A lysine on one helix of the target, a cytochrome c from Pseudomonadota, stands between two kinds of surface: a pair of aspartates earlier in that helix, and a neighboring patch of loops bearing tyrosine, leucine and prolines. The binder is a nanobody of 114 residues that spans both.

Target sequence: MPCSPIRLALTAAAMLLASTASLLAGDEQLDRGKYLVGISGCNDCHTPGYFMGKPDATRYLGGSEVGFEIPGLGVFHGPNLTPDAETGLGNWTPAQIVTALQTGRRPDGRELAPIMPWRAFANLTPSDATAIAAYVKSLPPVKNKVPGPFGPSQTPTSFVMKLIPPAK

Starting nanobody: QVQLVESGGGLVQAEGSLRLSCLVSGDGVFNFPIGWYRQAPGKQREFVARINWAGEAKYADSVRGRFTISKDNSKKTLYLQMGSLQPEDTAVYYCRLFGEDDYWGQGTQVTVSS

Here is the predicted structure of the unmutated complex.
Amino acid sequence: MPCSPIRLALTAAAMLLASTASLLAGDEQLDRGKYLVGISGCNDCHTPGYFMGKPDATRYLGGSEVGFEIPGLGVFHGPNLTPDAETGLGNWTPAQIVTALQTGRRPDGRELAPIMPWRAFANLTPSDATAIAAYVKSLPPVKNKVPGPFGPSQTPTSFVMKLIPPAK
Amino acid sequence: QVQLVESGGGLVQAEGSLRLSCLVSGDGVFNFPIGWYRQAPGKQREFVARINWAGEAKYADSVRGRFTISKDNSKKTLYLQMGSLQPEDTAVYYCRLFGEDDYWGQGTQVTVSS
């Protein structure tokens, strides 16, 4: 009889090798993080020049020059997300980035301003949240200290976006 | 404007060596994660190696120990030193930059003969 256990075992091994050979051997976590950052609009609030119609790609995710006024609280800028140790997230672990992204809680105990949509990001899967953290940690550091925060009685030195109530 | 231009491909005998280069043009982008991918005929494009701004490298299992990725920041050039080449390494090799946009070079052919 031509069908032996040895031939079947070799066929199964060959099929397993072909299966692994067909897998896309990419840097899947970095690719996923880049995609998620792109579609989530992080650039809008965290890259200089975005609200001026000329985003500065050389300072990608390096912190905004435009502040958001939150009535009663003050003016807050999108921080530098790059791994610069002094002005960005260089001293944050990936887990601390995930915690801030999904709960709004910073390592220093301060809560992120409500304009940062961490409540929506709480819906990210653990692997997707981790992919975002891995991607931002992989970026070149940008040394940029964003302005503020400015308290309600302080005069901002930056551009400010405000909600202006309707007349009457 | 970002452009990636690969060079250094060619025909080499098995167990031989080649060094690929990727020249990156464009201000302020060379520190983004950058790496090498390859595509053999009839196969999907696959990851080979990546290096980040801090010099940390990652390799595919199939090339670990035989290939070395490096970069020269002053020349804005990424390198792939390929040793112990085998016929299975035959592919078009592409340079890729993980910037705000995704940038690819045109590719360079590497052919390993037995």

Residues are numbered sequentially along each chain, not by an antibody scheme. All structures here are predicted, and each effect is a computed assessment of the interface rather than a measurement. Each design is built on, and compared with, the best one so far, called the template.

## Design 1: F32H

F32, in the binder's CDR1, rests against Y60, L139 and P140 of the target. For the binder carrying F32H, the predicted association is disfavored relative to the template, and the substitution is dropped.

The variant cannot be placed reliably on the target. Histidine keeps a flat ring but is smaller and more polar than phenylalanine, so it probably makes a poorer partner for these largely nonpolar side chains.

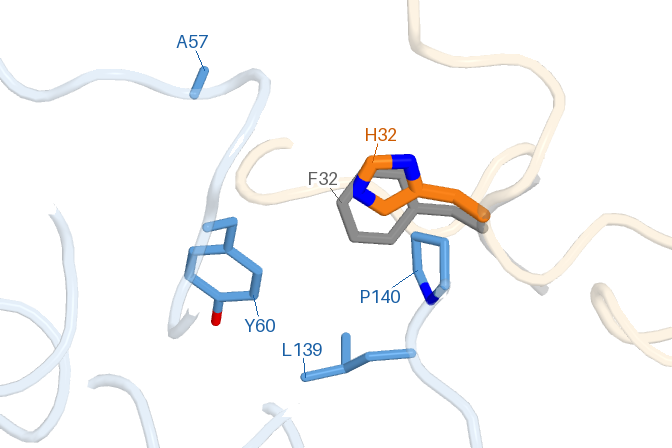
F32H beside target residues A57, Y60, L139 and P140, with the old side chain in gray, the new one in orange and the target's residues in blue. Dashes in these pictures mark polar contacts in a single prediction; the text counts only contacts that most of the models share.

## Design 2: N52F

The binder's N52, in CDR2, only grazes target S138. Predicted affinity falls after N52F, so the asparagine stays.

Again the model finds no trustworthy arrangement of the complex. A large ring may be hard to accommodate beside the target's serine, although so faint an original contact says little about the cause.

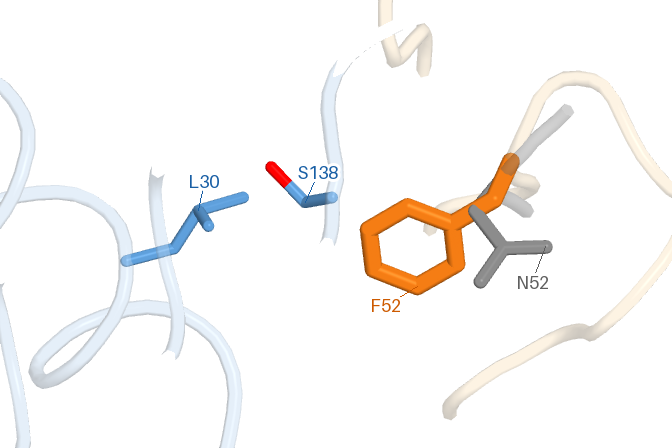
N52F with target residues L30 and S138.

## Design 3: G99A

G99, in the binder's CDR3, makes a backbone hydrogen bond to the target's lysine, K34. G99A is computed to be favorable for binding, and this design becomes the template.

A99 makes the same hydrogen bond and adds no contact, so the contacts do not explain the gain. Alanine allows fewer backbone conformations than glycine and may help hold the loop in a suitable shape.

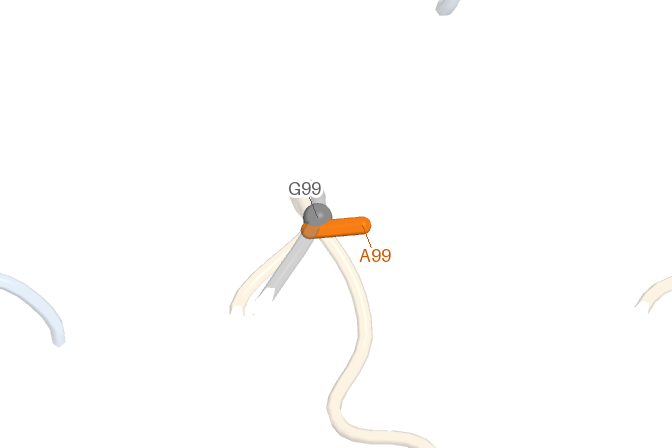
G99A, with no target residue near enough to be drawn.

## Design 4: V29L

The binder's V29, in CDR1, has no consistent contact with the target. Given V29L, the model expects improved binding, and the template now carries both V29L and G99A.

L29 lies against A57 and T58 in a target loop. Leucine is one carbon longer than valine, and that reach probably lets it meet the methyl groups of these small residues. Binder D102 also gains a salt bridge with target K34, which may share in the effect.

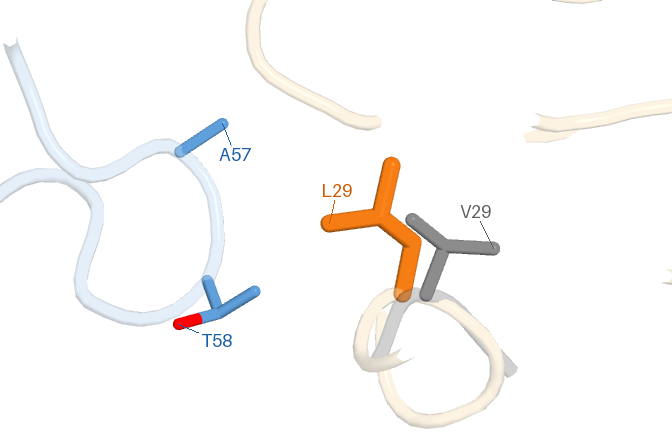
V29L with target residues A57 and T58.

## Design 5: W53R + D101W

W53, in the binder's CDR2, covers target P83, L139, P140 and P141 and forms a hydrogen bond to the backbone of L139. Binder D101, in CDR3, only brushes target K34. Under W53R + D101W, the interface is predicted to become much weaker, and neither substitution is kept.

R53 still meets P140 and P141 but loses P83 and L139, including the hydrogen bond, while W101 remains marginal. New backbone hydrogen bonds from binder F98 and A99 to target Y135, and packing of binder E100 against target N43, do not compensate. The likely cost is the loss of a broad indole face, which suits proline rings, though the two substitutions are not separated.

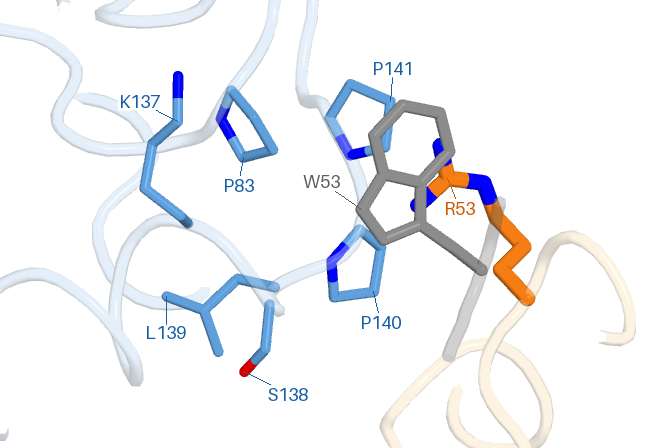
W53R with target residues P83, K137, S138, L139, P140 and P141.

## Design 6: R50N + W53V

The binder's R50, in CDR2, forms a salt bridge with target D27 and lies along L30, while its W53 occupies the proline-rich patch. With R50N + W53V, the predicted association is strongly disfavored, and the template stands.

No dependable binding geometry emerges. Asparagine lacks the charge and length of arginine, and valine has neither the area of tryptophan nor its hydrogen-bond donor. Either loss, or both, could account for the result.

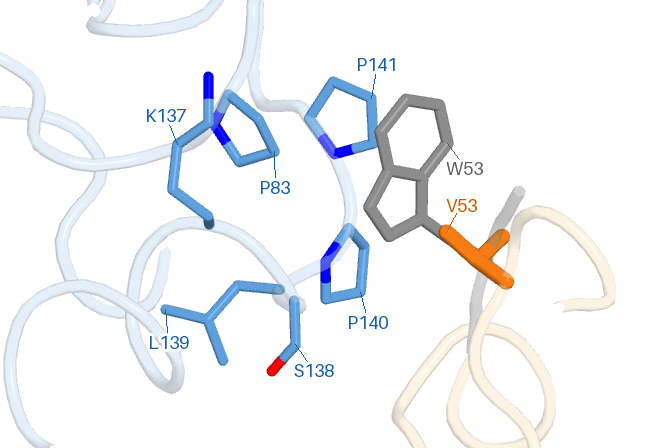
W53V with target residues P83, K137, S138, L139, P140 and P141.

## Design 7: G28I

G28, in the binder's CDR1, makes only glancing contact with target T58. Computed affinity drops sharply after G28I, and the glycine is retained.

I28 finds no lasting partner on the target, while Y37 of the binder framework newly meets target D27. These contacts do not explain so large a decline. Glycine can adopt backbone angles that are difficult for a β-branched residue, so isoleucine may distort CDR1.

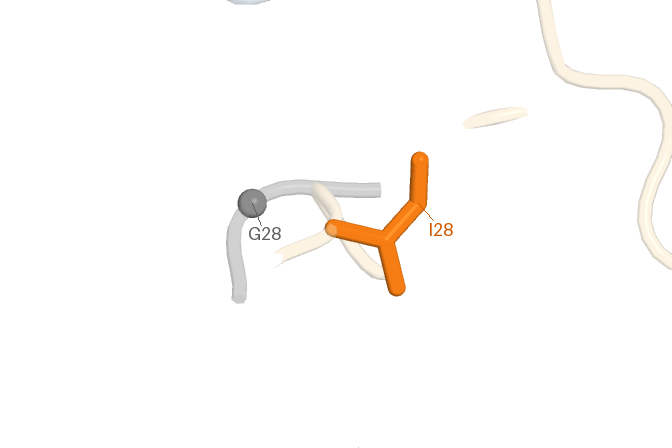
G28I, with the old binder laid onto the new pose and no target residue close enough to be drawn.

## Design 8: L29F + F32R

In the template's CDR1, L29 touches target A57 and T58, and F32 sits against target Y60, L139 and P140. L29F + F32R is predicted to be highly unfavorable for binding and is discarded.

The model cannot settle on a placement for this variant. Arginine would bring a charge to the nonpolar patch where histidine already fares poorly, which may be explanation enough. The effect of phenylalanine at position 29 cannot be judged separately.

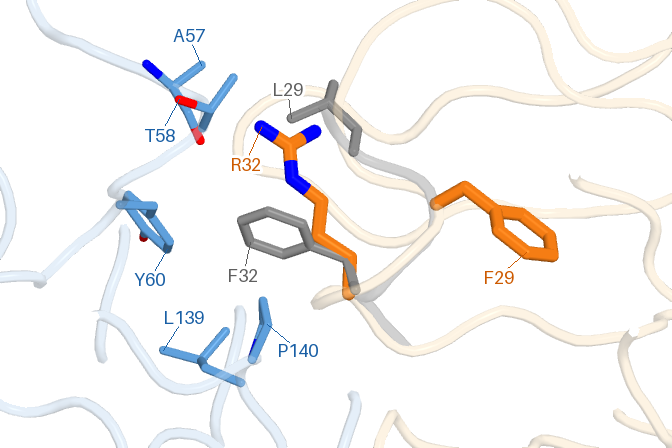
L29F + F32R laid onto the earlier design's pose, with target residues A57, T58, Y60, L139 and P140.

## Design 9: N31V + F32V

The binder's N31 leans on target P140, which its neighbor F32 contacts along with Y60 and L139. Given N31V + F32V, the model expects greatly diminished binding, so the template is unchanged.

The structure of the complex is too uncertain to assign contacts. Valine is nonpolar but probably too short to span the three partners of F32. This suggests that size matters there as well as hydrophobicity, although N31V could also be responsible.

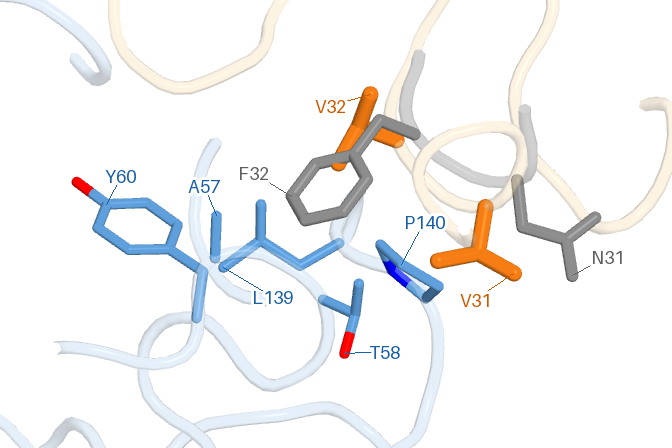
N31V + F32V laid onto the earlier design's pose, with target residues A57, T58, Y60, L139 and P140.

## Design 10: L29K

Binder L29 provides the contact with target A57 and T58. Under L29K, the modelled interface becomes weaker, and leucine remains.

K29 hardly reaches A57 and leaves T58. The binder's CDR3 contacts shift too: E100 loses its hydrogen bond to target N43 and meets A57, D102 trades its salt bridge with target K34 for simple packing, and A99 gains a backbone hydrogen bond to target Y135. Since leucine outperforms both valine and lysine, the position seems to need reach together with a nonpolar tip.

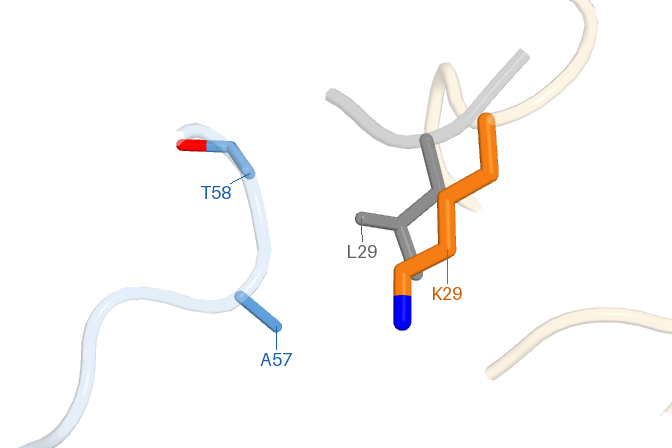
L29K with target residues A57 and T58.

## Design 11: P33Y

P33, in the binder's CDR1, sits against target S138. For the binder carrying P33Y, the computed association is heavily disfavored, and the substitution is not carried forward.

Y33 keeps S138 and reaches target L30, and binder F98 now meets target Y135, but binder W53 loses target P83. The bulky ring may shift the tryptophan, and removing proline may loosen the backbone next to F32. Additional contacts do not necessarily make a better interface.

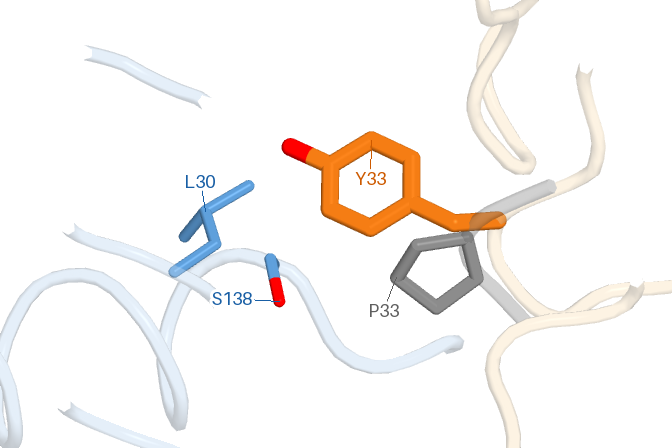
P33Y with target residues L30 and S138.

## Design 12: F98I + D101I

In the template's CDR3, F98 lies against target K34, and D101 is at the margin of the same lysine. Predicted affinity rises after F98I + D101I, and both substitutions enter the template.

I98 contacts both L30 and K34 of the target, whereas I101 is as peripheral as the aspartate it replaces. A branched aliphatic side chain may fit well between the leucine and the hydrocarbon stem of the lysine. The contacts point toward position 98, but neither substitution is tested alone, so the credit belongs to the pair.

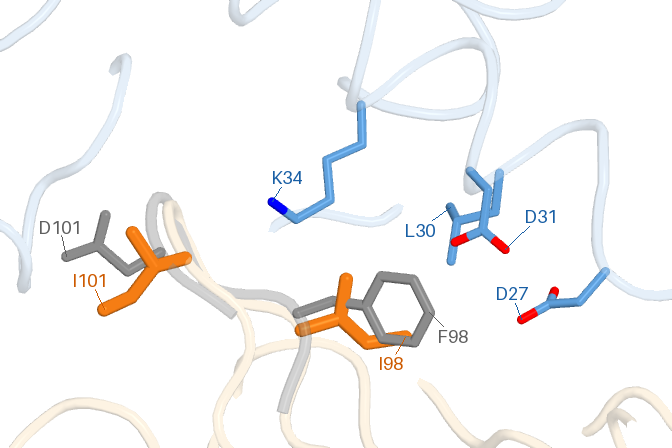
F98I + D101I with target residues D27, L30, D31 and K34.

## Design 13: R50M

Binder R50 has two roles, pairing with target D27 and lying along target L30. R50M is predicted to be unfavorable for binding, and the arginine is kept.

M50 preserves the contact with L30 but cannot form the salt bridge. The comparison suggests that a long side chain is not sufficient and that the positive charge contributes. It also agrees with the decline seen for R50N + W53V.

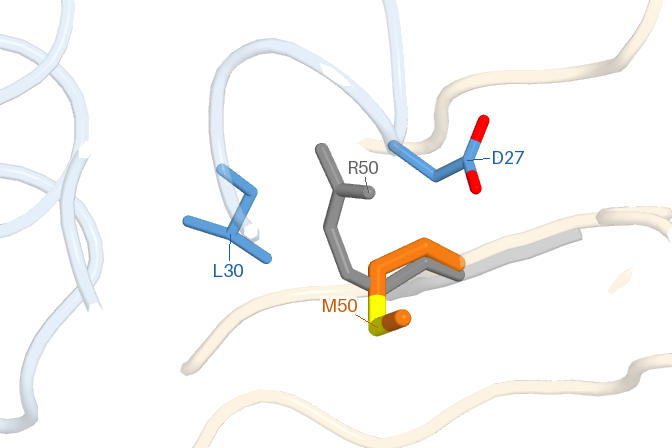
R50M with target residues D27 and L30.

## Design 14: I34K

The binder's I34, in CDR1, makes no regular contact with the target. Given I34K, the model expects essentially unaltered binding, and the template keeps its isoleucine.

The new lysine does not engage the target either, which probably explains the indifference. The result says nothing about how well the nanobody's own fold tolerates a charge here.

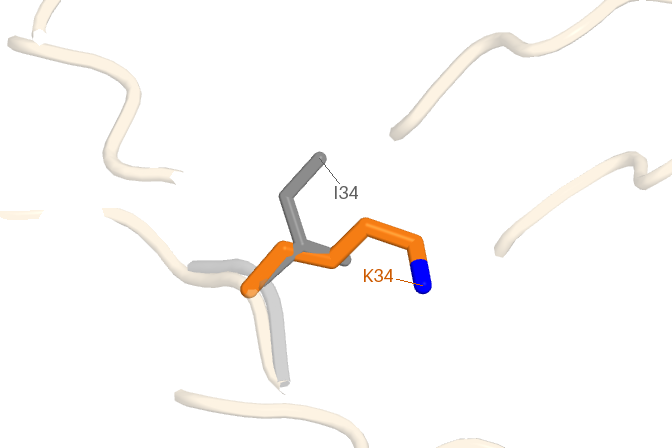
Binder I34K, with no target residue within drawing range.

## Design 15: F32P + E100S

Binder F32 rests on target Y60, L139 and P140. Binder E100, in CDR3, also touches Y60, and it makes a hydrogen bond to target N43 and a backbone hydrogen bond to target K34. Under F32P + E100S, the interface is expected to become far weaker, and the pair is set aside.

The prediction yields no credible docked structure. Proline removes the aromatic ring and constrains CDR1, while serine may be too short to reach N43 and Y60. Every design that replaces F32 fares worse, so this one cannot establish a separate cost for E100S.

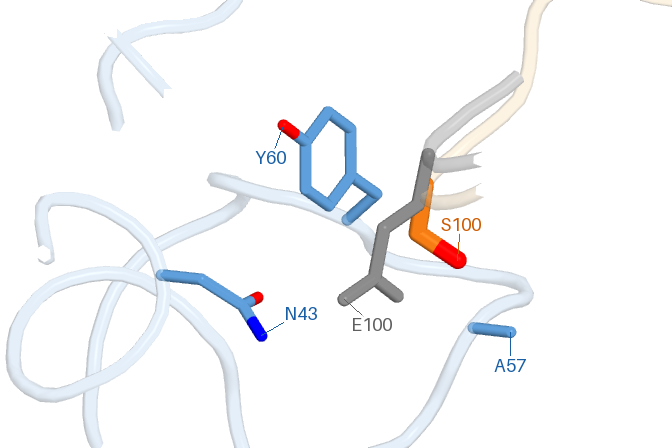
E100S with target residues N43, A57 and Y60.

## The resulting nanobody

The best design overall is design 12, which carries V29L + F98I + G99A + D101I. It is predicted to bind far better than the starting nanobody, and its modelled interface is moderately confident.

Final sequence: QVQLVESGGGLVQAEGSLRLSCLVSGDGLFNFPIGWYRQAPGKQREFVARINWAGEAKYADSVRGRFTISKDNSKKTLYLQMGSLQPEDTAVYYCRLIAEIDYWGQGTQVTVSS

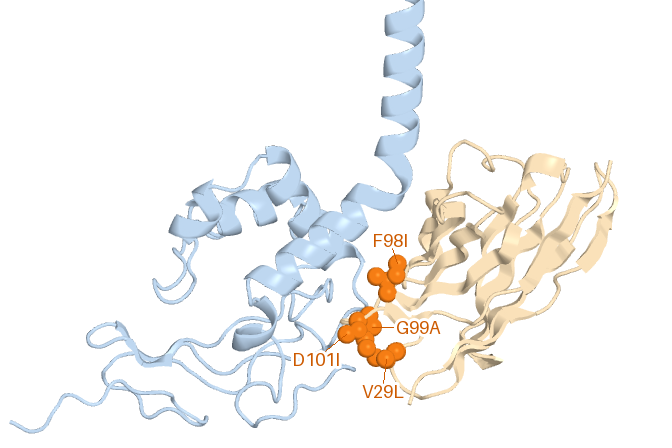
The whole final complex, with the target in pale blue, the binder in pale orange and the side chains that differ from the start as orange spheres.

On the target's loops, the predictions favor nonpolar side chains of the right size: phenylalanine at binder position 32 against Y60, L139 and P140, tryptophan at 53 across P83 and L139 to P141, and leucine at 29 reaching T58. The evidence for tryptophan comes only from paired substitutions.

On the helix, they favor arginine at binder position 50 opposite target D27 and, as a pair, isoleucines at 98 and 101, the first lying against target L30 and K34. Alanine is preferred to glycine at binder position 99. Binder R96 pairs with target D31, binder F47 and K58 meet the start of the helix, and binder E100 links target K34, N43 and Y60, though none of these four is tested alone.

The predictions argue against polar, charged or small replacements for the binder's F32 and W53, a lysine at its position 29, loss of the charge on its R50, and bulky residues in place of its G28, P33 or N52.